# Shaping a minibinder against an Actinomyces DUF86 protein

An arginine stands at the middle of a helical site on the DUF86 domain-containing protein from Actinomyces, with further arginines and a patch of hydrophobic side chains nearby. This protein is the target, and the binder is a 71-residue helical miniprotein. Every verdict on binding, like every structure here, comes from prediction rather than measurement.

Target sequence: MTPTSRTPLELIDEALYHFEAAQAYAQRDITDPMTLDAISLRLAAGIEAFGALPPRLRDEAAQGEWHLLRGMRNRIAHGYLQVDPTIVSATVQRDVPALVATLRSLHQRLSSN

Starting binder: MAYIEIVAASPDAKEGFDAIADIIDENGLSDDELTEEQNALFDFLFRGAKKGDIDPEESERIIAEFASYVN

In silico complex, binder last:
Amino acid sequence: MTPTSRTPLELIDEALYHFEAAQAYAQRDITDPMTLDAISLRLAAGIEAFGALPPRLRDEAAQGEWHLLRGMRNRIAHGYLQVDPTIVSATVQRDVPALVATLRSLHQRLSSN
Amino acid sequence: MAYIEIVAASPDAKEGFDAIADIIDENGLSDDELTEEQNALFDFLFRGAKKGDIDPEESERIIAEFASYVN
Repeated sequence: MTPTSRTPLELIDEALYHFEAAQAYAQRDITDPMTLDAISLRLAAGIEAFGALPPRLRDEAAQGEWHLLRGMRNRIAHGYLQVDPTIVSATVQRDVPALVATLRSLHQRLSSN
Repeated sequence: MAYIEIVAASPDAKEGFDAIADIIDENGLSDDELTEEQNALFDFLFRGAKKGDIDPEESERIIAEFASYVN
């Protein structure tokens, strides 16, 4: 057993932790720059953990849209979902729940084996 | 509209994002190492997707310009 590498289940838990934190932060005033920065950090961290999944699992969980998630992280890293808080809010309210749902389903399936 | 919904609603913009991701992977680039010009092309592609302004010719021009900054 390799005790130091992140297993798929650990990566899923990490991604869920960050995505769910983003969801919690989005319940606050999203026009507040500190709130937007916190959401952005959590989205980027969640996508990083998600991207570290084995490609077949990653692509399945992203429902074929991994390149779009990667692009989102790139936009965050270069400073710049900030321009429209309504897109950030909608992303957390609509894109993130779908990701959380597929990650939870994958977690359950992997845990059941 | 959410980020993924915006891009998915513009198939030609989505093709641009997908092709750019392939260029990044093929050349061993880190997403964090892109030039300012390459990042501006990402931003242009996203804003065009929001407006519905990306057609196949624009997508191809963006892809080609992105690739031109690799070397």

Each variant is made from the working design, the best so far, and compared with it.

## The central helix of the target

Following F42D, the complex is predicted to be less stable. Phe42, on binder helix 3, rests against target Asn74, whereas the aspartate variant cannot be placed reliably. A small, charged side chain probably cannot supply the broad packing surface of the ring. Phe42 stays.

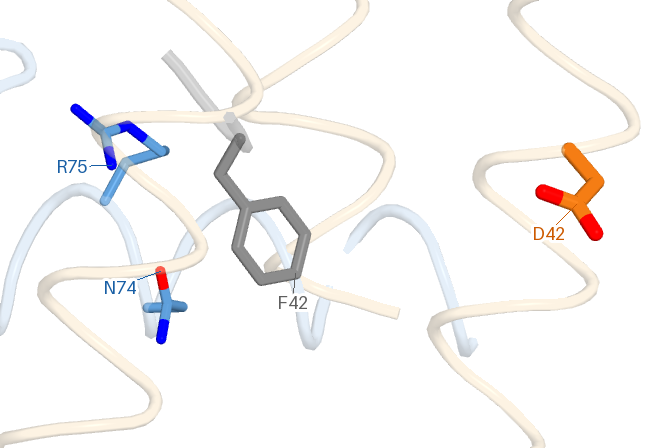
F42D laid onto the earlier pose, with the old side chain gray, the new one orange, and target Asn74 and Arg75 blue. Dashes in these pictures mark polar contacts in a single prediction; the description keeps to bonds found in a majority of the models.

The I24K variant, modelled with the target, appears to be a weaker binder. Ile24, on binder helix 2, only grazes target Arg70, yet lysine leaves the binding arrangement uncertain. Repulsion from the arginine or disturbed packing within the binder could be responsible.

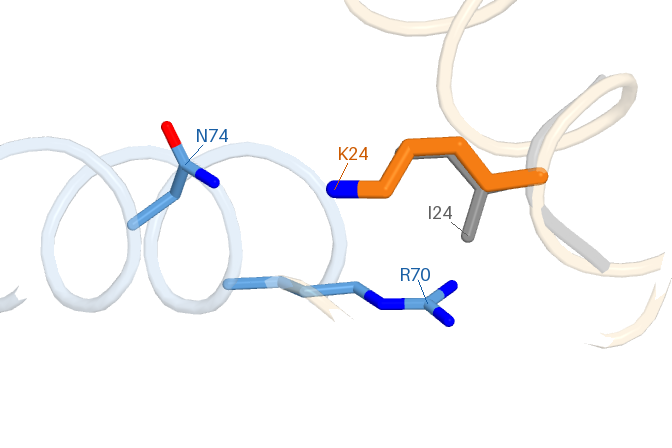
I24K laid onto the earlier pose, beside target Arg70 and Asn74.

The predicted effect of A21G on binding is a large improvement. Ala21, on binder helix 2, lies against target His67; glycine instead makes a backbone hydrogen bond to target Arg70. Binder Phe17 now reaches target Gly71 and binder Asp22 hydrogen-bonds to His67, although binder Ile4 leaves target Leu68. Glycine usually destabilizes a helix, but removing the methyl group may let the two proteins settle closer. A21G joins the working design.

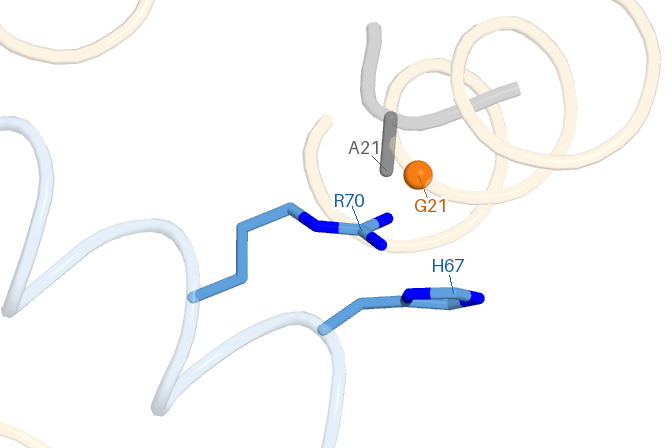
A21G with target His67 and Arg70.

## Charged side chains around the site

Following E5I, the modelled complex is less stable. Glu5, on binder helix 1, forms a salt bridge with target Arg94, while isoleucine merely brushes that residue and target Asp95. Binder Ile4 gains packing and Tyr3 loses some, but the missing charge pair is the likeliest cause.

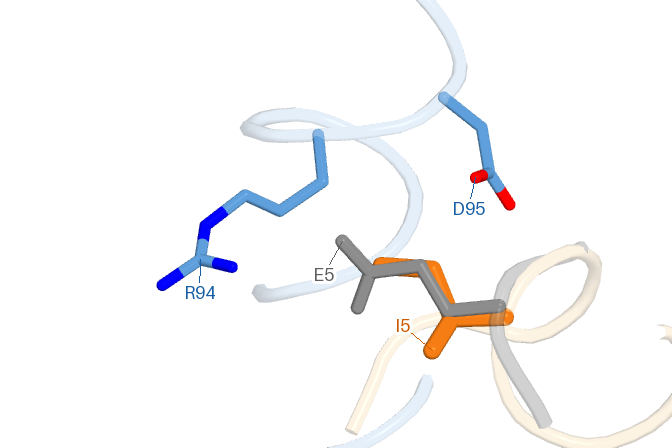
E5I with target Arg94 and Asp95.

The modelled R47D variant seems to bind about as well as the working design. Arg47, on binder helix 3, has no consistent partner, and aspartate scarcely reaches target Arg75. An opposite charge presumably offers little without close pairing. Other contacts shift in both directions, and Arg47 stays.

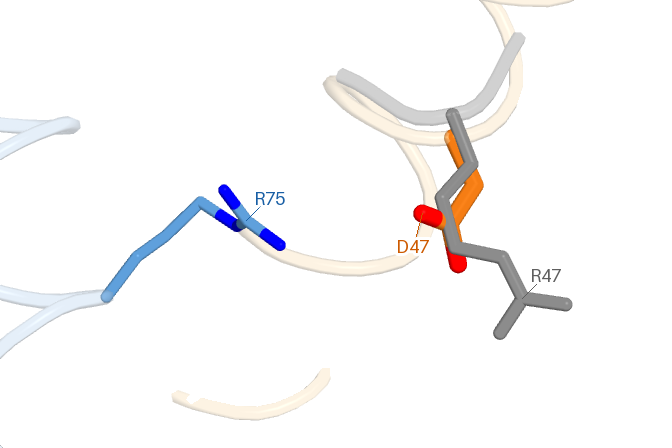
R47D with target Arg75.

The computed effect of D32Q is a reduction in binding. Asp32, in a binder loop, forms a salt bridge with target Arg73, whereas neutral glutamine finds no lasting contact. The bridge from binder Asp31 to target Arg70 is among the other losses, suggesting that Asp32 helps position the loop.

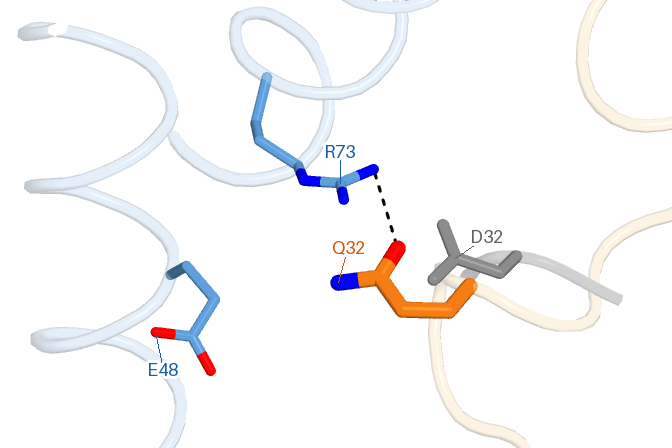
D32Q with target Glu48 and Arg73.

With D31L, the complex is expected to be less stable. Binder Asp31 both touches target Arg70 and pairs with its charge. Leucine lies against target Arg70 and Arg73, but nonpolar contact apparently cannot replace the salt bridge. Both loop aspartates stay.

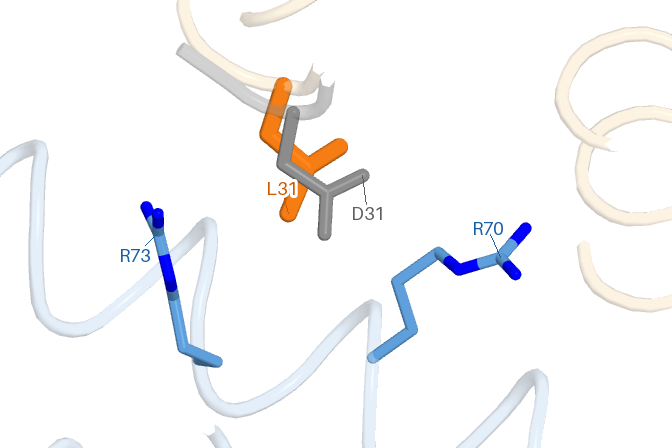
D31L with target Arg70 and Arg73.

## The binder's N-terminus and loop

The A2S variant, modelled in the complex, appears to be a stronger binder. Binder Ala2 sits against target Ala90 and Arg94; serine touches target Ala90 and Thr91 and hydrogen-bonds to target Asp95. Binder Tyr3 gives up its packing on Thr91 and its backbone bond to Asp95. A small hydroxyl side chain suits a neighboring carboxylate, which may explain the net gain. A2S is carried forward.

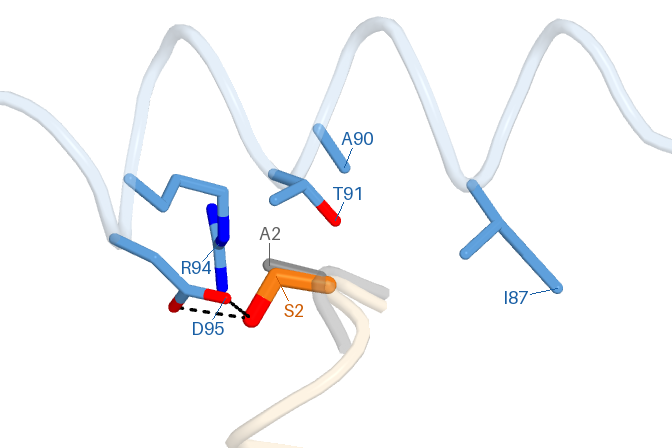
A2S with target Ile87, Ala90, Thr91, Arg94 and Asp95.

The predicted effect of D31K is a large reduction in binding. In the current working design, binder Asp31 pairs with target Arg73. Lysine bridges to target Glu48 instead while still lying against Arg73, and binder Lys50 loses its bridge to target Asp84. The new pair probably cannot offset placing a positive charge among arginines.

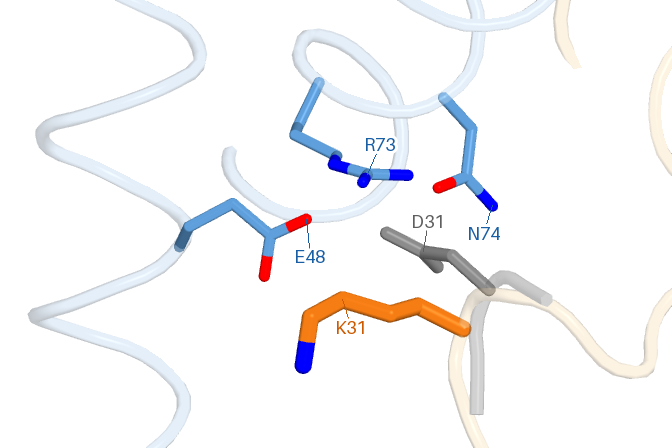
D31K with target Glu48, Arg73 and Asn74.

Following D31G, the complex is predicted to be far less stable. The carboxylate that pairs with target Arg73 is gone, and no dependable binding geometry emerges. Glycine may loosen the loop, but the feature common to all the replacements here is loss of negative charge. Binder Asp31 stays.

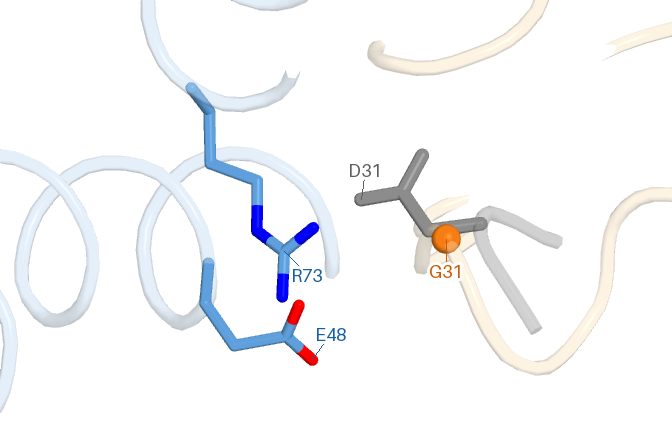
D31G laid onto the earlier pose, beside target Glu48 and Arg73.

## The patch around target Leu68

The modelled K14L variant seems no different as a binder. On binder helix 2, lysine and leucine both lean on target Leu68. The hydrocarbon stem of lysine may already provide what leucine offers, and Lys14 is retained.

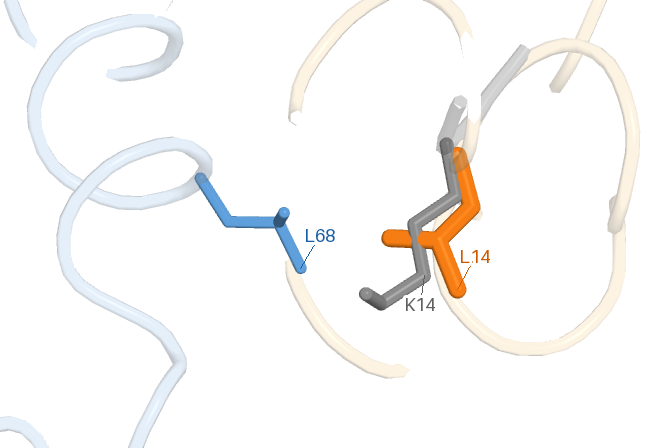
K14L with target Leu68.

The computed effect of I4F is roughly neutral. Ile4, on binder helix 1, contacts target Glu65, Leu69 and Asp95, with a backbone hydrogen bond to the last. Phenylalanine keeps these and adds target Leu68 and Met72. Elsewhere, target Glu65 gains a bridge to binder Lys14 but comes near the like charge of binder Asp18, and binder helix 3 loses contacts with target Tyr80 and Asp84. These shifts may cancel, and Ile4 stays.

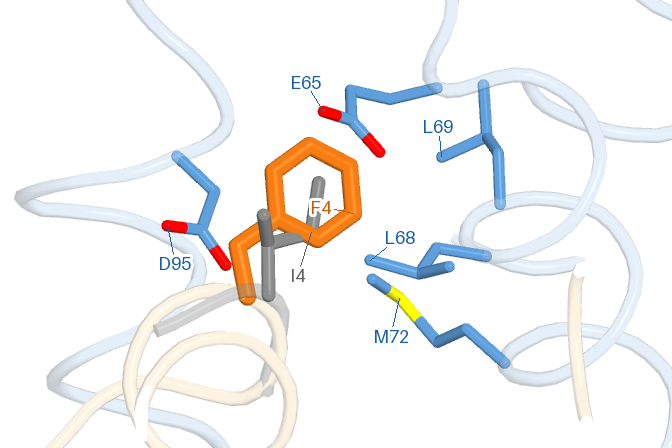
I4F with target Glu65, Leu68, Leu69, Met72 and Asp95.

## The surface around target Asn74

Following N39F, the predicted complex is more stable. Asn39, on binder helix 3, hydrogen-bonds to target Asn74 and His78. Phenylalanine packs against both, and binder Asp31 picks up a hydrogen bond to Asn74. Exposed hydrogen bonds compete with water, so a ring covering this surface may be worth more. N39F enters the working design.

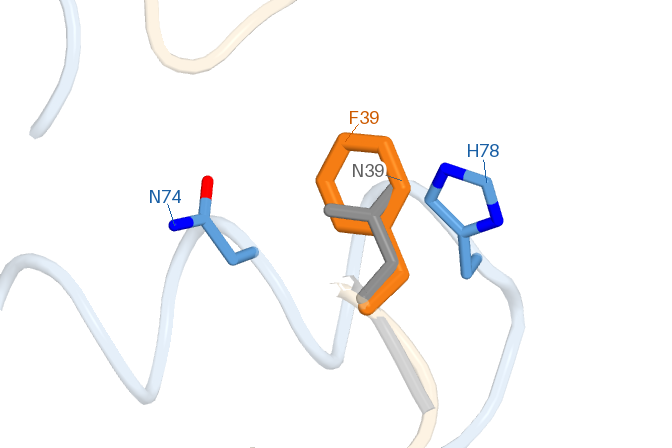
N39F with target Asn74 and His78.

The F42Q variant, as modelled, appears to be a much weaker binder. Binder Phe42 covers target Gly71 and Asn74, and with glutamine the binder has no trustworthy placement. Together with F42D, this suggests that the opening over the target's glycine calls for a large nonpolar group.

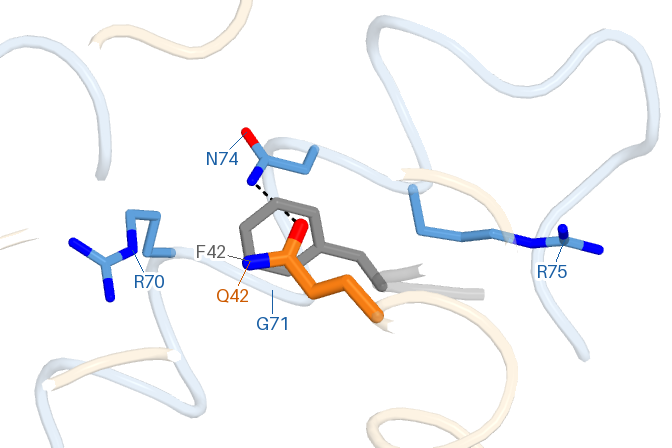
F42Q with target Arg70, Gly71, Asn74 and Arg75.

## Along the binder's helices

The predicted effect of A8L is about neutral. Ala8, on binder helix 1, makes no persistent contact, while leucine reaches target Leu68. Binder Tyr3 and Lys14 lose their hold on that same residue, and binder Ile4 leaves target Glu65, so packing seems merely redistributed. Ala8 stays.

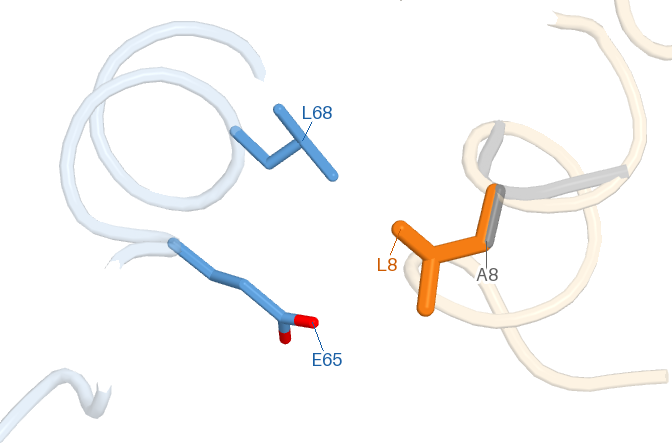
A8L with target Glu65 and Leu68.

Following R47D, now made in the updated working design, the modelled complex is about equally stable. Binder Arg47 again lacks a regular partner, and aspartate only skims target Arg75. Binder Phe42 gains contact with Arg75 while binder Ile4 loses target Glu65. The change is not kept.

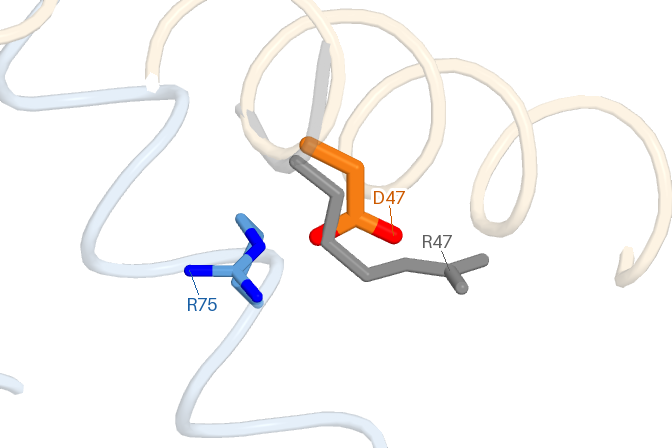
R47D with target Arg75.

The F17I variant, modelled with the target, appears to bind more weakly. Phe17, on binder helix 2, lies over target Gly71; isoleucine meets target His67 and Leu68 instead, and binder Ile4 parts from target Glu65. The shorter, branched side chain probably cannot fill the space above the glycine. Phe17 stays.

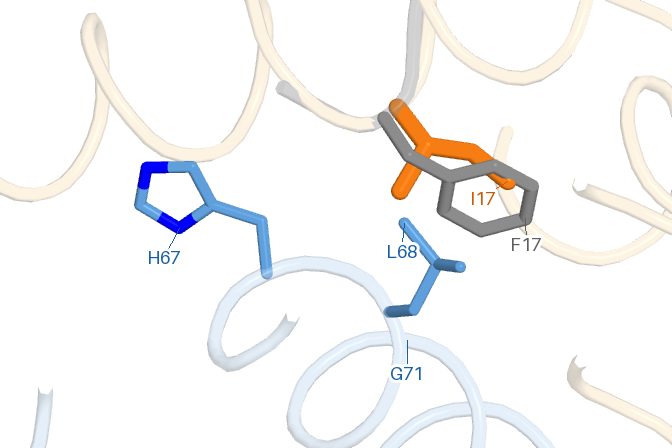
F17I with target His67, Leu68 and Gly71.

## The whole interface

The best design of the series combines A2S, A21G and N39F. It is predicted to bind far better than the starting binder, and its interface is modelled with confidence.

Final binder: MSYIEIVAASPDAKEGFDAIGDIIDENGLSDDELTEEQFALFDFLFRGAKKGDIDPEESERIIAEFASYVN

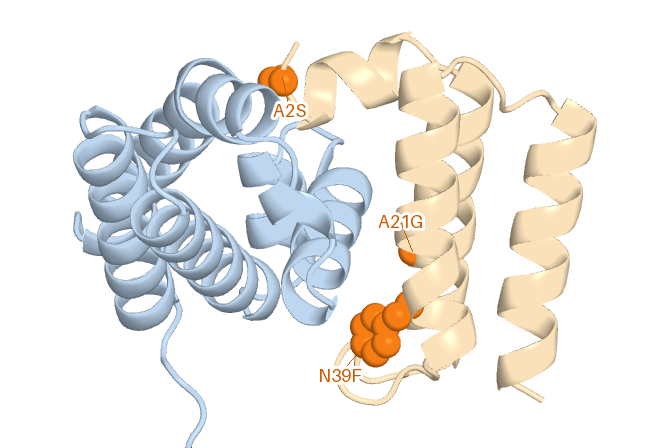
The final complex, with the target pale blue, the binder pale orange and the side chains that differ from the start as orange spheres.

At the center of the site, the predictions favor aromatic rings and a close fit: binder Phe17 and Phe42 over target Gly71, binder Phe39 against target Asn74 and His78, and glycine at binder position 21, where the backbone meets target Arg70. They disfavor polar replacements at position 42 and a shorter, branched side chain at 17.

Around this center, they favor acidic side chains that reach the target's arginines: binder Asp31 and Asp32 for Arg70 and Arg73, and binder Glu5 for Arg94. A small hydrogen-bond donor at binder position 2 suits target Asp95. Removing those acids, or placing lysine at binder position 24 or 31, is predicted to weaken binding. More hydrophobic or bulkier side chains near target Leu68, and an acid at binder position 47, bring no computed benefit.